# Shaping a nanobody against a plant B3 domain

The target was a TF-B3 domain-containing protein from rosids, or possibly a single domain of it.

Target sequence: MVMAPIVSKRLGKTDIEKRMTLPSKSLKYFPPLSGDTHVVDFPVRDESGRVWKFRIYTRKTDKKYPKPVLTKGWREFVCSKQIGIDDRVKFYMEKEEAESVKYSVRVEKAVKIFGAVFGHEPIHC

Starting nanobody: QVQLQESGGGLVQAGGSLRLSCAASGNEEDLYQLGWYRQAPGKEREFVAAISWPGSTNYADSVKGRFTISRDNAKNTVYLQMNSLKPEDTAVYYCASWFRDYWGQGTQVTVSS

Backbone model:
Amino acid sequence: MVMAPIVSKRLGKTDIEKRMTLPSKSLKYFPPLSGDTHVVDFPVRDESGRVWKFRIYTRKTDKKYPKPVLTKGWREFVCSKQIGIDDRVKFYMEKEEAESVKYSVRVEKAVKIFGAVFGHEPIHC
Amino acid sequence: QVQLQESGGGLVQAGGSLRLSCAASGNEEDLYQLGWYRQAPGKEREFVAAISWPGSTNYADSVKGRFTISRDNAKNTVYLQMNSLKPEDTAVYYCASWFRDYWGQGTQVTVSS
């Protein structure tokens, strides 16, 4: 059975250089944010088995229409996987036990057939 | 429109236990993440625990190991099992949705020493 991702996003410049915007509907599946700080940290396993710790954050002013982003840990992941503009990231969840939910992430590299020169900025790690 | 109805509060001696319930209704997206907050007299409301739709949880440090949040998605009900209660847990407990624009009326929990 092929598991559907809970997030599938083609990454833009801001996603790889600063923070990744999450679809608000994905909050259904991710661990709940704490009310006062509007953050949650959670472990995510990549395809090599390495565990990363990411932070989801929303602004207090976004109460009715939250605009969640991945912040802490995300840029290190981008640098480690050499993620660029137009690459795709997919997040998955698994429910292993009644009280346990695990998260994983996969990266799909863009295929460039007609390579045009786009403003290409190196990612400083 | 979201409605949240708390129940299960009461008076209990220190070291005792209570189980709070929150019956929720409304649009599914407003019920994705539900949580418990509490407010003691003279203090600001504070986060206690929250739970997402598949069952991932988050707890305030002050209640970890003593409180357990759970949910029954078939009944749209969220529970807070409170064990090893302390006088400091005395507060009005509110059920709330993720957006915090929807709150119940609260249920009083009083822990006597």

The site on the target comprised a short helix carrying Leu27, Lys28 and Tyr29, the following loop through Pro31, Pro32 and Leu33, the strand residues Met93, Lys95, Val101 and Tyr103, and a lysine-rich loop from Lys60 to Pro66.

Numbering is sequential along each chain and follows no antibody scheme. However plausible, the structures and binding effects here are computed predictions, not measurements. Each mutant was made from, and compared with, the best design so far, called the template.

## 1. Y32Q

Binder Tyr32, in CDR1, lay against target Lys28. Replacing it with glutamine was expected to hurt greatly, and the mutant could not be placed reliably on the target. An aromatic ring probably offered the lysine's hydrocarbon stem a broad surface that a flexible amide could not.

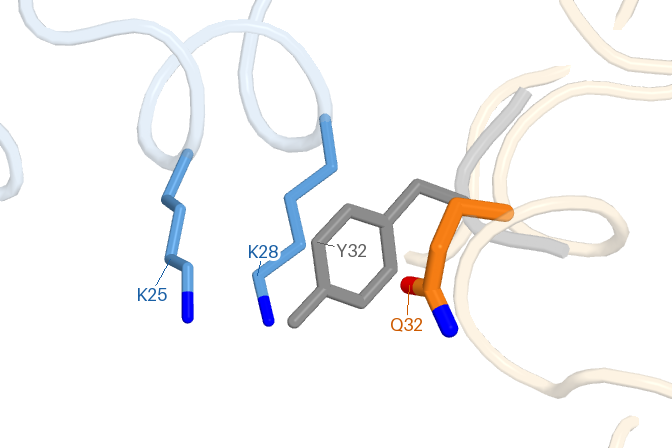
Y32Q beside target Lys25 and Lys28, with the old side chain gray, the new one orange and target residues blue. Only one of the repeated predictions is pictured each time, with dashes for its possible hydrogen bonds; the text counts only contacts that most of the models share.

## 2. A50L

In CDR2, binder Ala50 rested its methyl group on target Pro32. Leucine here was expected to hurt badly and left the binding orientation uncertain. The larger side chain may have been hard to accommodate beside the proline in this template.

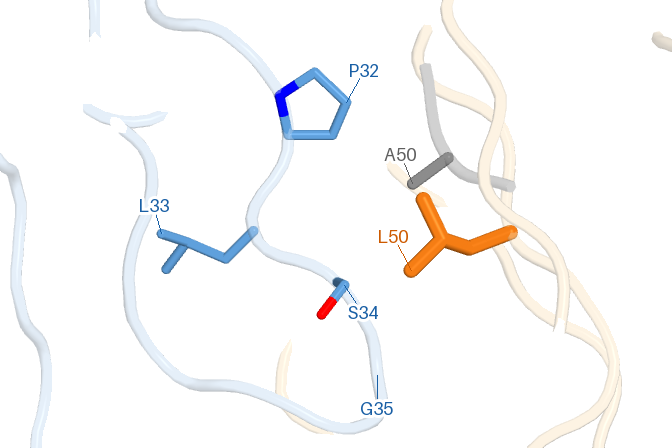
A50L near target Pro32, Leu33, Ser34 and Gly35.

## 3. S56N

This edit put asparagine in place of CDR2 Ser56, which touched target Pro31. It was expected to hurt. Asn56 kept that contact, reached target Val101 and hydrogen-bonded to target Tyr103, but binder Asn58 lost both its packing and its hydrogen bond with target Pro32. The new contacts apparently did not repay the loss next door.

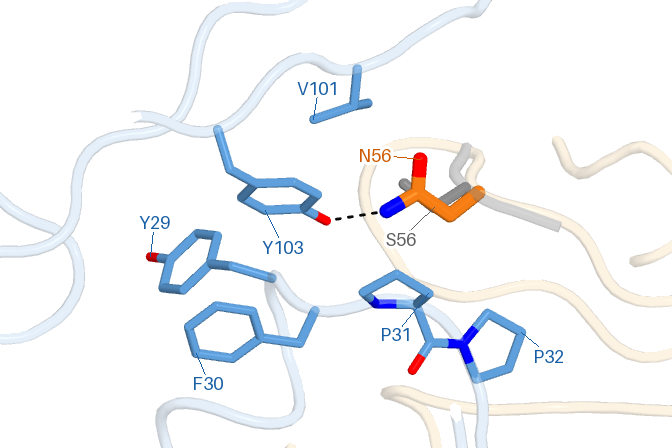
S56N among target Pro31, Pro32, Val101 and Tyr103.

## 4. F99E

Phe99 of CDR3, which leaned on target Pro66, became glutamate. The change was expected to hurt severely, and no dependable complex emerged. Although the target loop carried several lysines, this spot probably called for a nonpolar group, since a carboxylate is costly to strip of water.

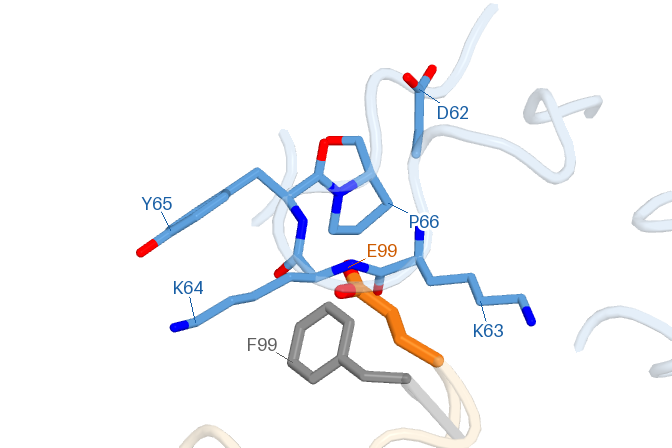
F99E, overlaid on the template's pose, beside the target loop from Asp62 to Pro66.

## 5. S52M

Binder Ser52, in CDR2, only grazed target Lys28, Tyr29, Phe30 and Pro32. Methionine was expected to hurt a great deal, with no trustworthy placement of the nanobody. Light contact need not mean spare room, and the long side chain may have crowded the target backbone.

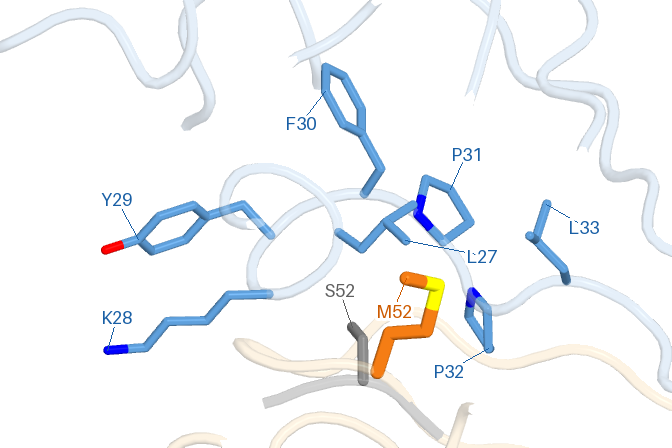
S52M, superimposed on the template's pose, along target Leu27 to Leu33.

## 6. F99I

Here binder Phe99, the partner of target Pro66, became isoleucine. The edit was expected to help, and this mutant became the template. Ile99 retained the proline contact, while binder Tyr32 reached target Leu27 and framework Tyr37 hydrogen-bonded to the backbone of target Asp36. A more compact hydrophobic group may have let neighboring parts of the interface settle closer.

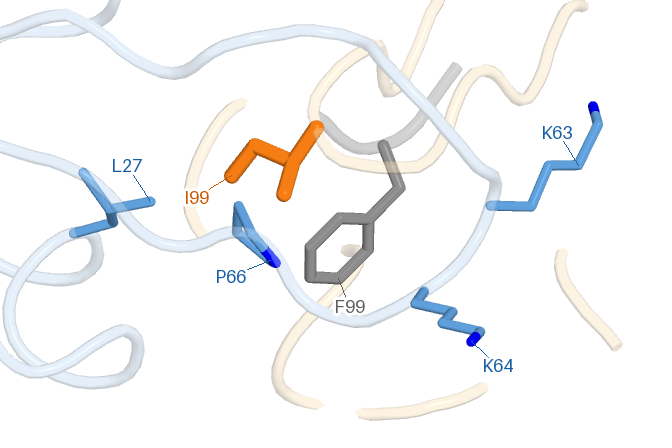
F99I with target Leu27, Lys63, Lys64 and Pro66.

## 7. S56V+W98G

In the new template, binder Ser56 touched target Val101, and CDR3 Trp98 merely brushed target Leu33, Ser34, Gly35 and His38. Changing them to valine and glycine was expected to help, and both edits were carried forward.

Val56 nestled against target Pro31, Pro32 and Val101, whereas Gly98 made little contact. In CDR1, Glu29 and Asp30 gained hydrogen bonds to target Ser24 and Tyr65, respectively, although binder Tyr37 and Asn58 lost bonds to the target backbone. Valine plausibly suited the nonpolar patch, and glycine may have relieved crowding, but neither edit could be credited separately.

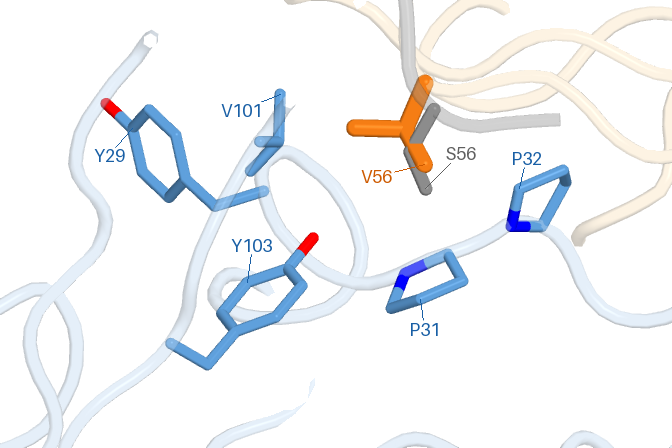
The S56V edit with target Pro31, Pro32, Val101 and Tyr103.

## 8. S52N

Asparagine replaced binder Ser52, still in faint contact with target Lys28, Phe30 and Pro32. It was expected to make little difference, so the template kept serine. Asn52 hydrogen-bonded to the backbone of target Tyr29 and Phe30 and lay against Pro32. Those bonds perhaps just offset the ones the amide gave up with water.

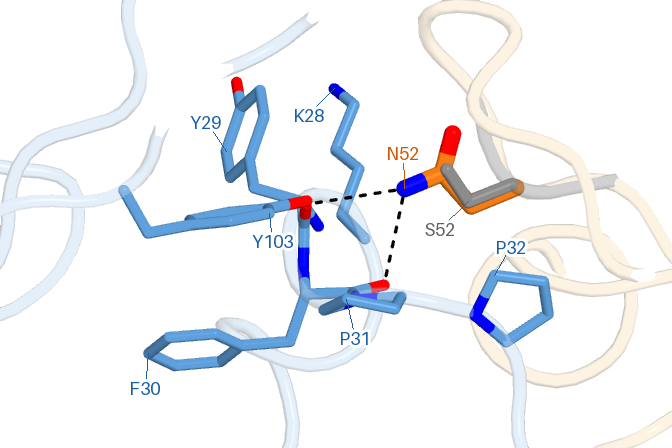
S52N next to target Tyr29, Phe30 and Pro32.

## 9. Y32W+S52M

Binder Tyr32 spanned target Lys25, Leu27 and Lys28, while Ser52 sat lightly by the end of that helix. Enlarging them to tryptophan and methionine was expected to hurt greatly. The nanobody shifted, bringing Trp32 onto target Tyr29, Met93 and Lys95, and Met52 onto target Phe30, Pro32 and Val101. CDR1 lost hydrogen bonds to target Ser24 and Tyr65. Added bulk likely displaced the binder, though tryptophan's share was unclear because S52M had already fared poorly alone.

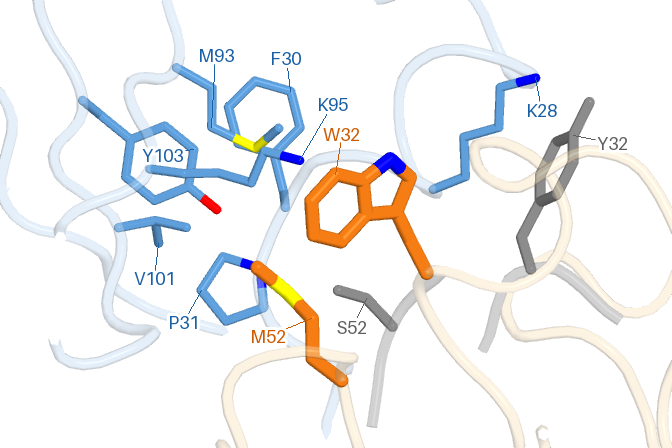
Y32W+S52M with target Lys28, Phe30, Met93, Lys95 and Val101.

## 10. I99F

Binder Ile99 now bridged target Leu27, Tyr65 and Pro66. Restoring phenylalanine was expected to hurt. The ring exchanged target Tyr65 for Leu33, and binder Asn27 and Glu29 also lost contacts with Tyr65. In agreement with mutant 6, the branched aliphatic shape seemed to fit better between the target's helix and loop.

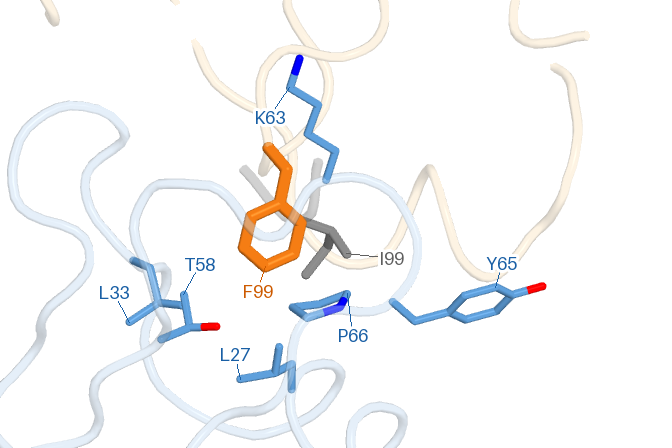
I99F amid target Leu27, Leu33, Tyr65 and Pro66.

## 11. D101Q

Asp101, in CDR3, made only a glancing contact with target Thr61. Glutamine in its place was expected to hurt. Gln101 skimmed target His38, and binder Asn27 and Asp30 lost their hydrogen bonds to target Tyr65. The residue's own contacts did not explain the result, though a negative charge may have been useful near the lysine-rich loop.

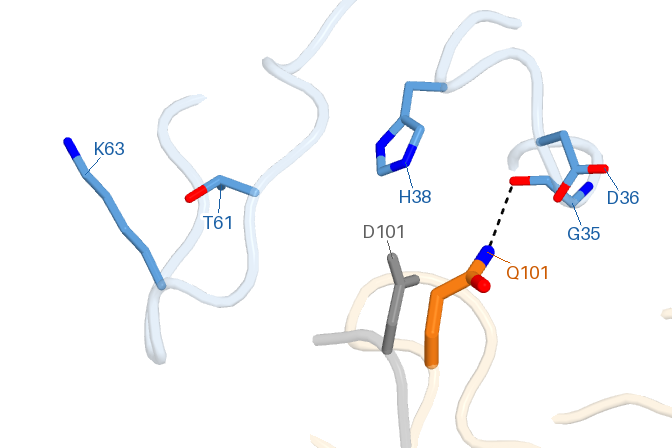
D101Q near target His38, Thr61 and Lys63.

## 12. E28D+A50L

This mutant shortened CDR1 Glu28, which scarcely reached target Lys28, and enlarged binder Ala50, which sat on target Pro32. Together the edits were expected to hurt. Asp28 held no stable contact, while Leu50 stayed on the proline, so leucine could fit in this setting. Binder Asp101 gained a salt bridge to target Lys60, but CDR1 lost hydrogen bonds to target Ser24 and Tyr65. Either edit could have been responsible.

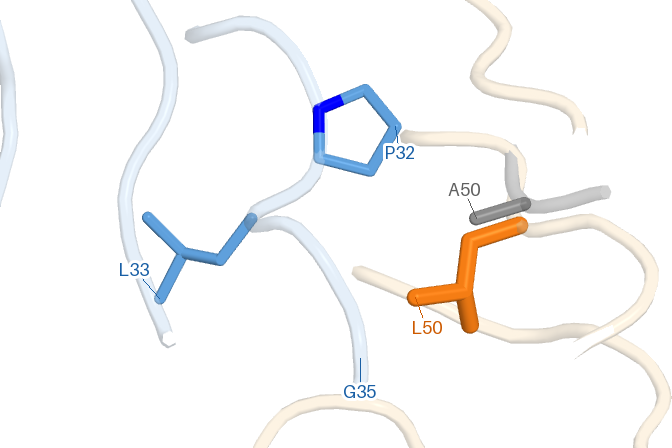
The A50L edit beside target Pro32, Leu33 and Gly35.

## 13. Y32E+V56I

Glutamate replaced binder Tyr32 on the target helix, and isoleucine replaced Val56 on target Pro31, Pro32 and Val101. The pair was expected to hurt severely. In a shifted complex, Glu32 retained only target Lys28, and Ile56 left the prolines for target Tyr29 and Met93 while keeping Val101. Losing the aromatic ring was a likely cause, as with Y32Q, but isoleucine may have contributed.

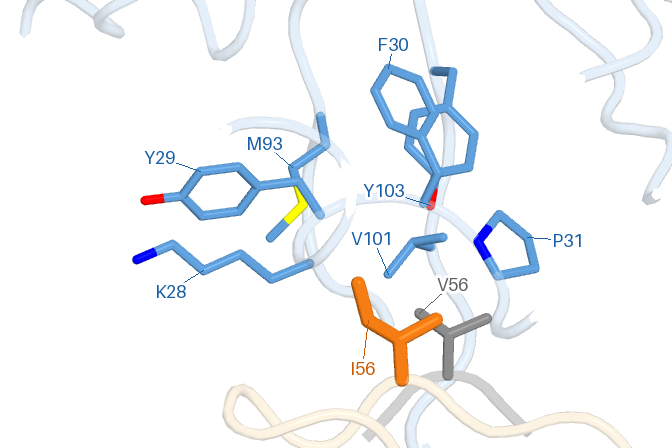
The V56I edit with target Tyr29, Pro31, Met93 and Val101.

## 14. I99M+D101T

Both edits lay in CDR3, where Ile99 contacted target Leu27, Tyr65 and Pro66, and Asp101 grazed target Thr61. Methionine and threonine in their places were expected to hurt. Met99 touched target Leu33 and Pro66, Thr101 hardly met target Lys63, and binder Arg100 lost contacts with target Lys63 and Lys64. The hold on this loop probably loosened, through altered shape, lost charge or both.

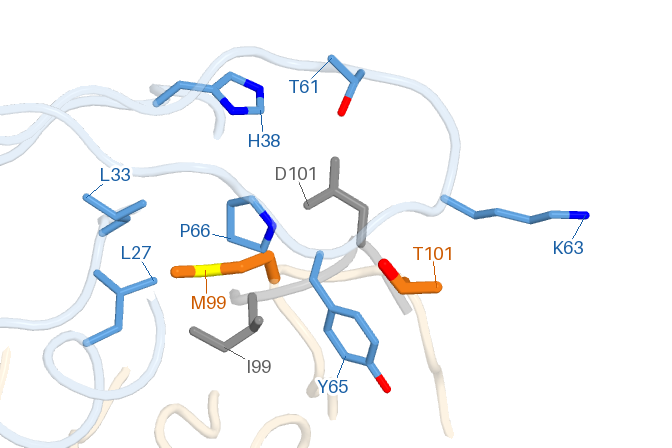
I99M+D101T with target Leu27, Leu33, Thr61, Lys63 and Pro66.

## 15. Q33I

Gln33 of CDR1 hydrogen-bonded to the backbone of target Leu27 and Leu33 and rested against Pro32. Swapping it for isoleucine was expected to hurt greatly, and no convincing bound arrangement remained. A hydrocarbon side chain cannot make those bonds, so the edit probably removed a central anchor.

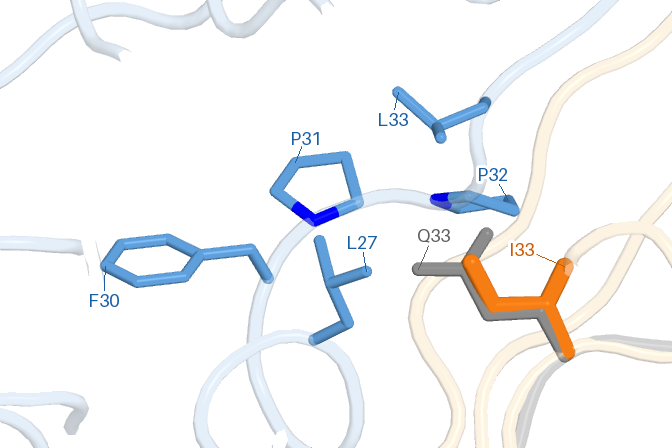
Q33I, laid over the template's pose, near target Leu27, Pro32 and Leu33.

## 16. V56W

Binder Val56, seated on target Pro31, Pro32 and Val101, became tryptophan. This was expected to hurt. Trp56 touched target Pro31, Met93 and Lys102 and hydrogen-bonded to Tyr103 and the Tyr29 backbone. However, it left Pro32 and Val101, and binder Asp30 and Ile99 lost contacts with target Tyr65. The large ring seemed to gain its partners at the expense of the wider fit.

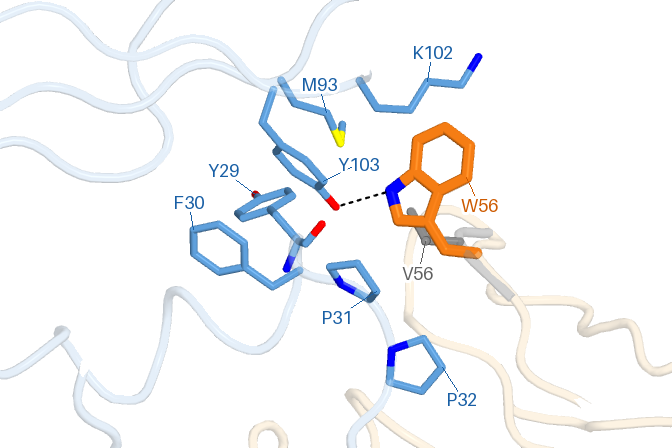
V56W among target Tyr29, Pro31, Met93, Lys102 and Tyr103.

## 17. P54A

Pro54 of CDR2 lay on target Tyr29 and Met93, and its backbone hydrogen-bonded to target Lys95. Alanine was expected to help, and the edit was kept. Ala54 preserved the packing but traded the Lys95 bond for one between its own backbone and that of target Lys28. The same lysine gained a backbone hydrogen bond from binder Ser52 and a salt bridge with binder Glu28, although some contacts with target Ser24 and Tyr65 were lost. Unlike proline, alanine has a backbone NH to donate, which likely allowed closer pairing with the end of the helix.

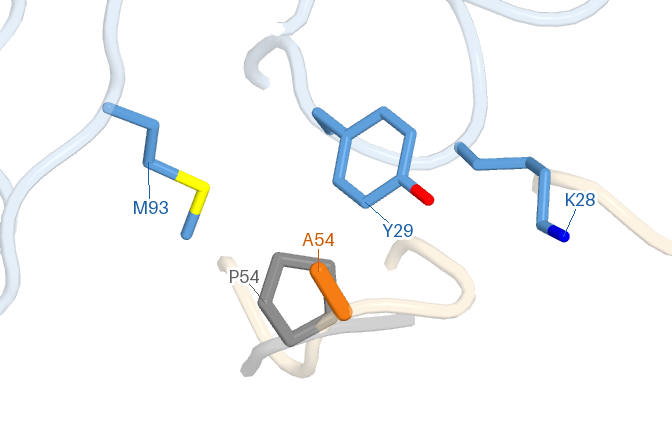
P54A with target Lys28, Tyr29 and Met93.

## The resulting design

The best design overall was mutant 17, which carried P54A+S56V+W98G+F99I. Its interface was modelled with confidence, and it was predicted to bind far better than the starting nanobody.

Final sequence: QVQLQESGGGLVQAGGSLRLSCAASGNEEDLYQLGWYRQAPGKEREFVAAISWAGVTNYADSVKGRFTISRDNAKNTVYLQMNSLKPEDTAVYYCASGIRDYWGQGTQVTVSS

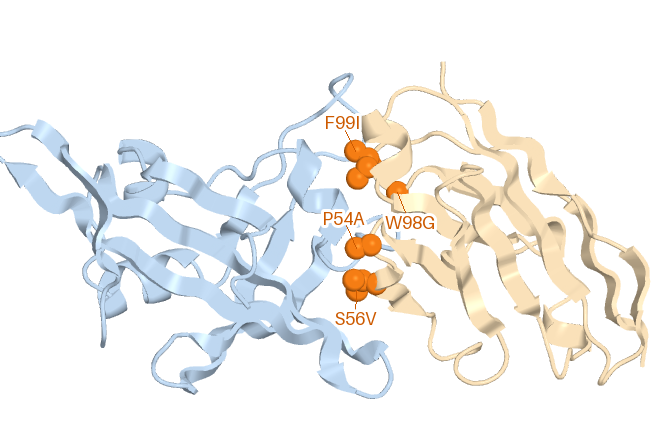
The whole final complex, with the target pale blue, the binder pale orange and side chains that differ from the start as orange spheres.

## What this target wants from a binder

The predictions favored a binder that covered the target helix and hydrogen-bonded to the exposed backbone around it. In CDR1, that meant tyrosine at position 32 and glutamine at 33. In CDR2, it meant a small polar residue at 52 and alanine, with its available NH, at 54.

Nonpolar patches were best matched by modest side chains: binder Ala50 on target Pro32, Val56 on target Pro31, Pro32 and Val101, and Ile99 on target Leu27. Val56 was favored together with Gly98, so their separate worth remained unknown. At the rim, the predictions favored keeping binder Asp101 and the contacts between CDR1 and target Tyr65.

They disfavored extra bulk at binder positions 50 and 56, methionine at 52, a nonpolar replacement at 33, loss of the ring at 32 and a negative charge at 99. New contacts at an edited residue were a poor guide on their own, because several mutants gained them while giving up others across the interface.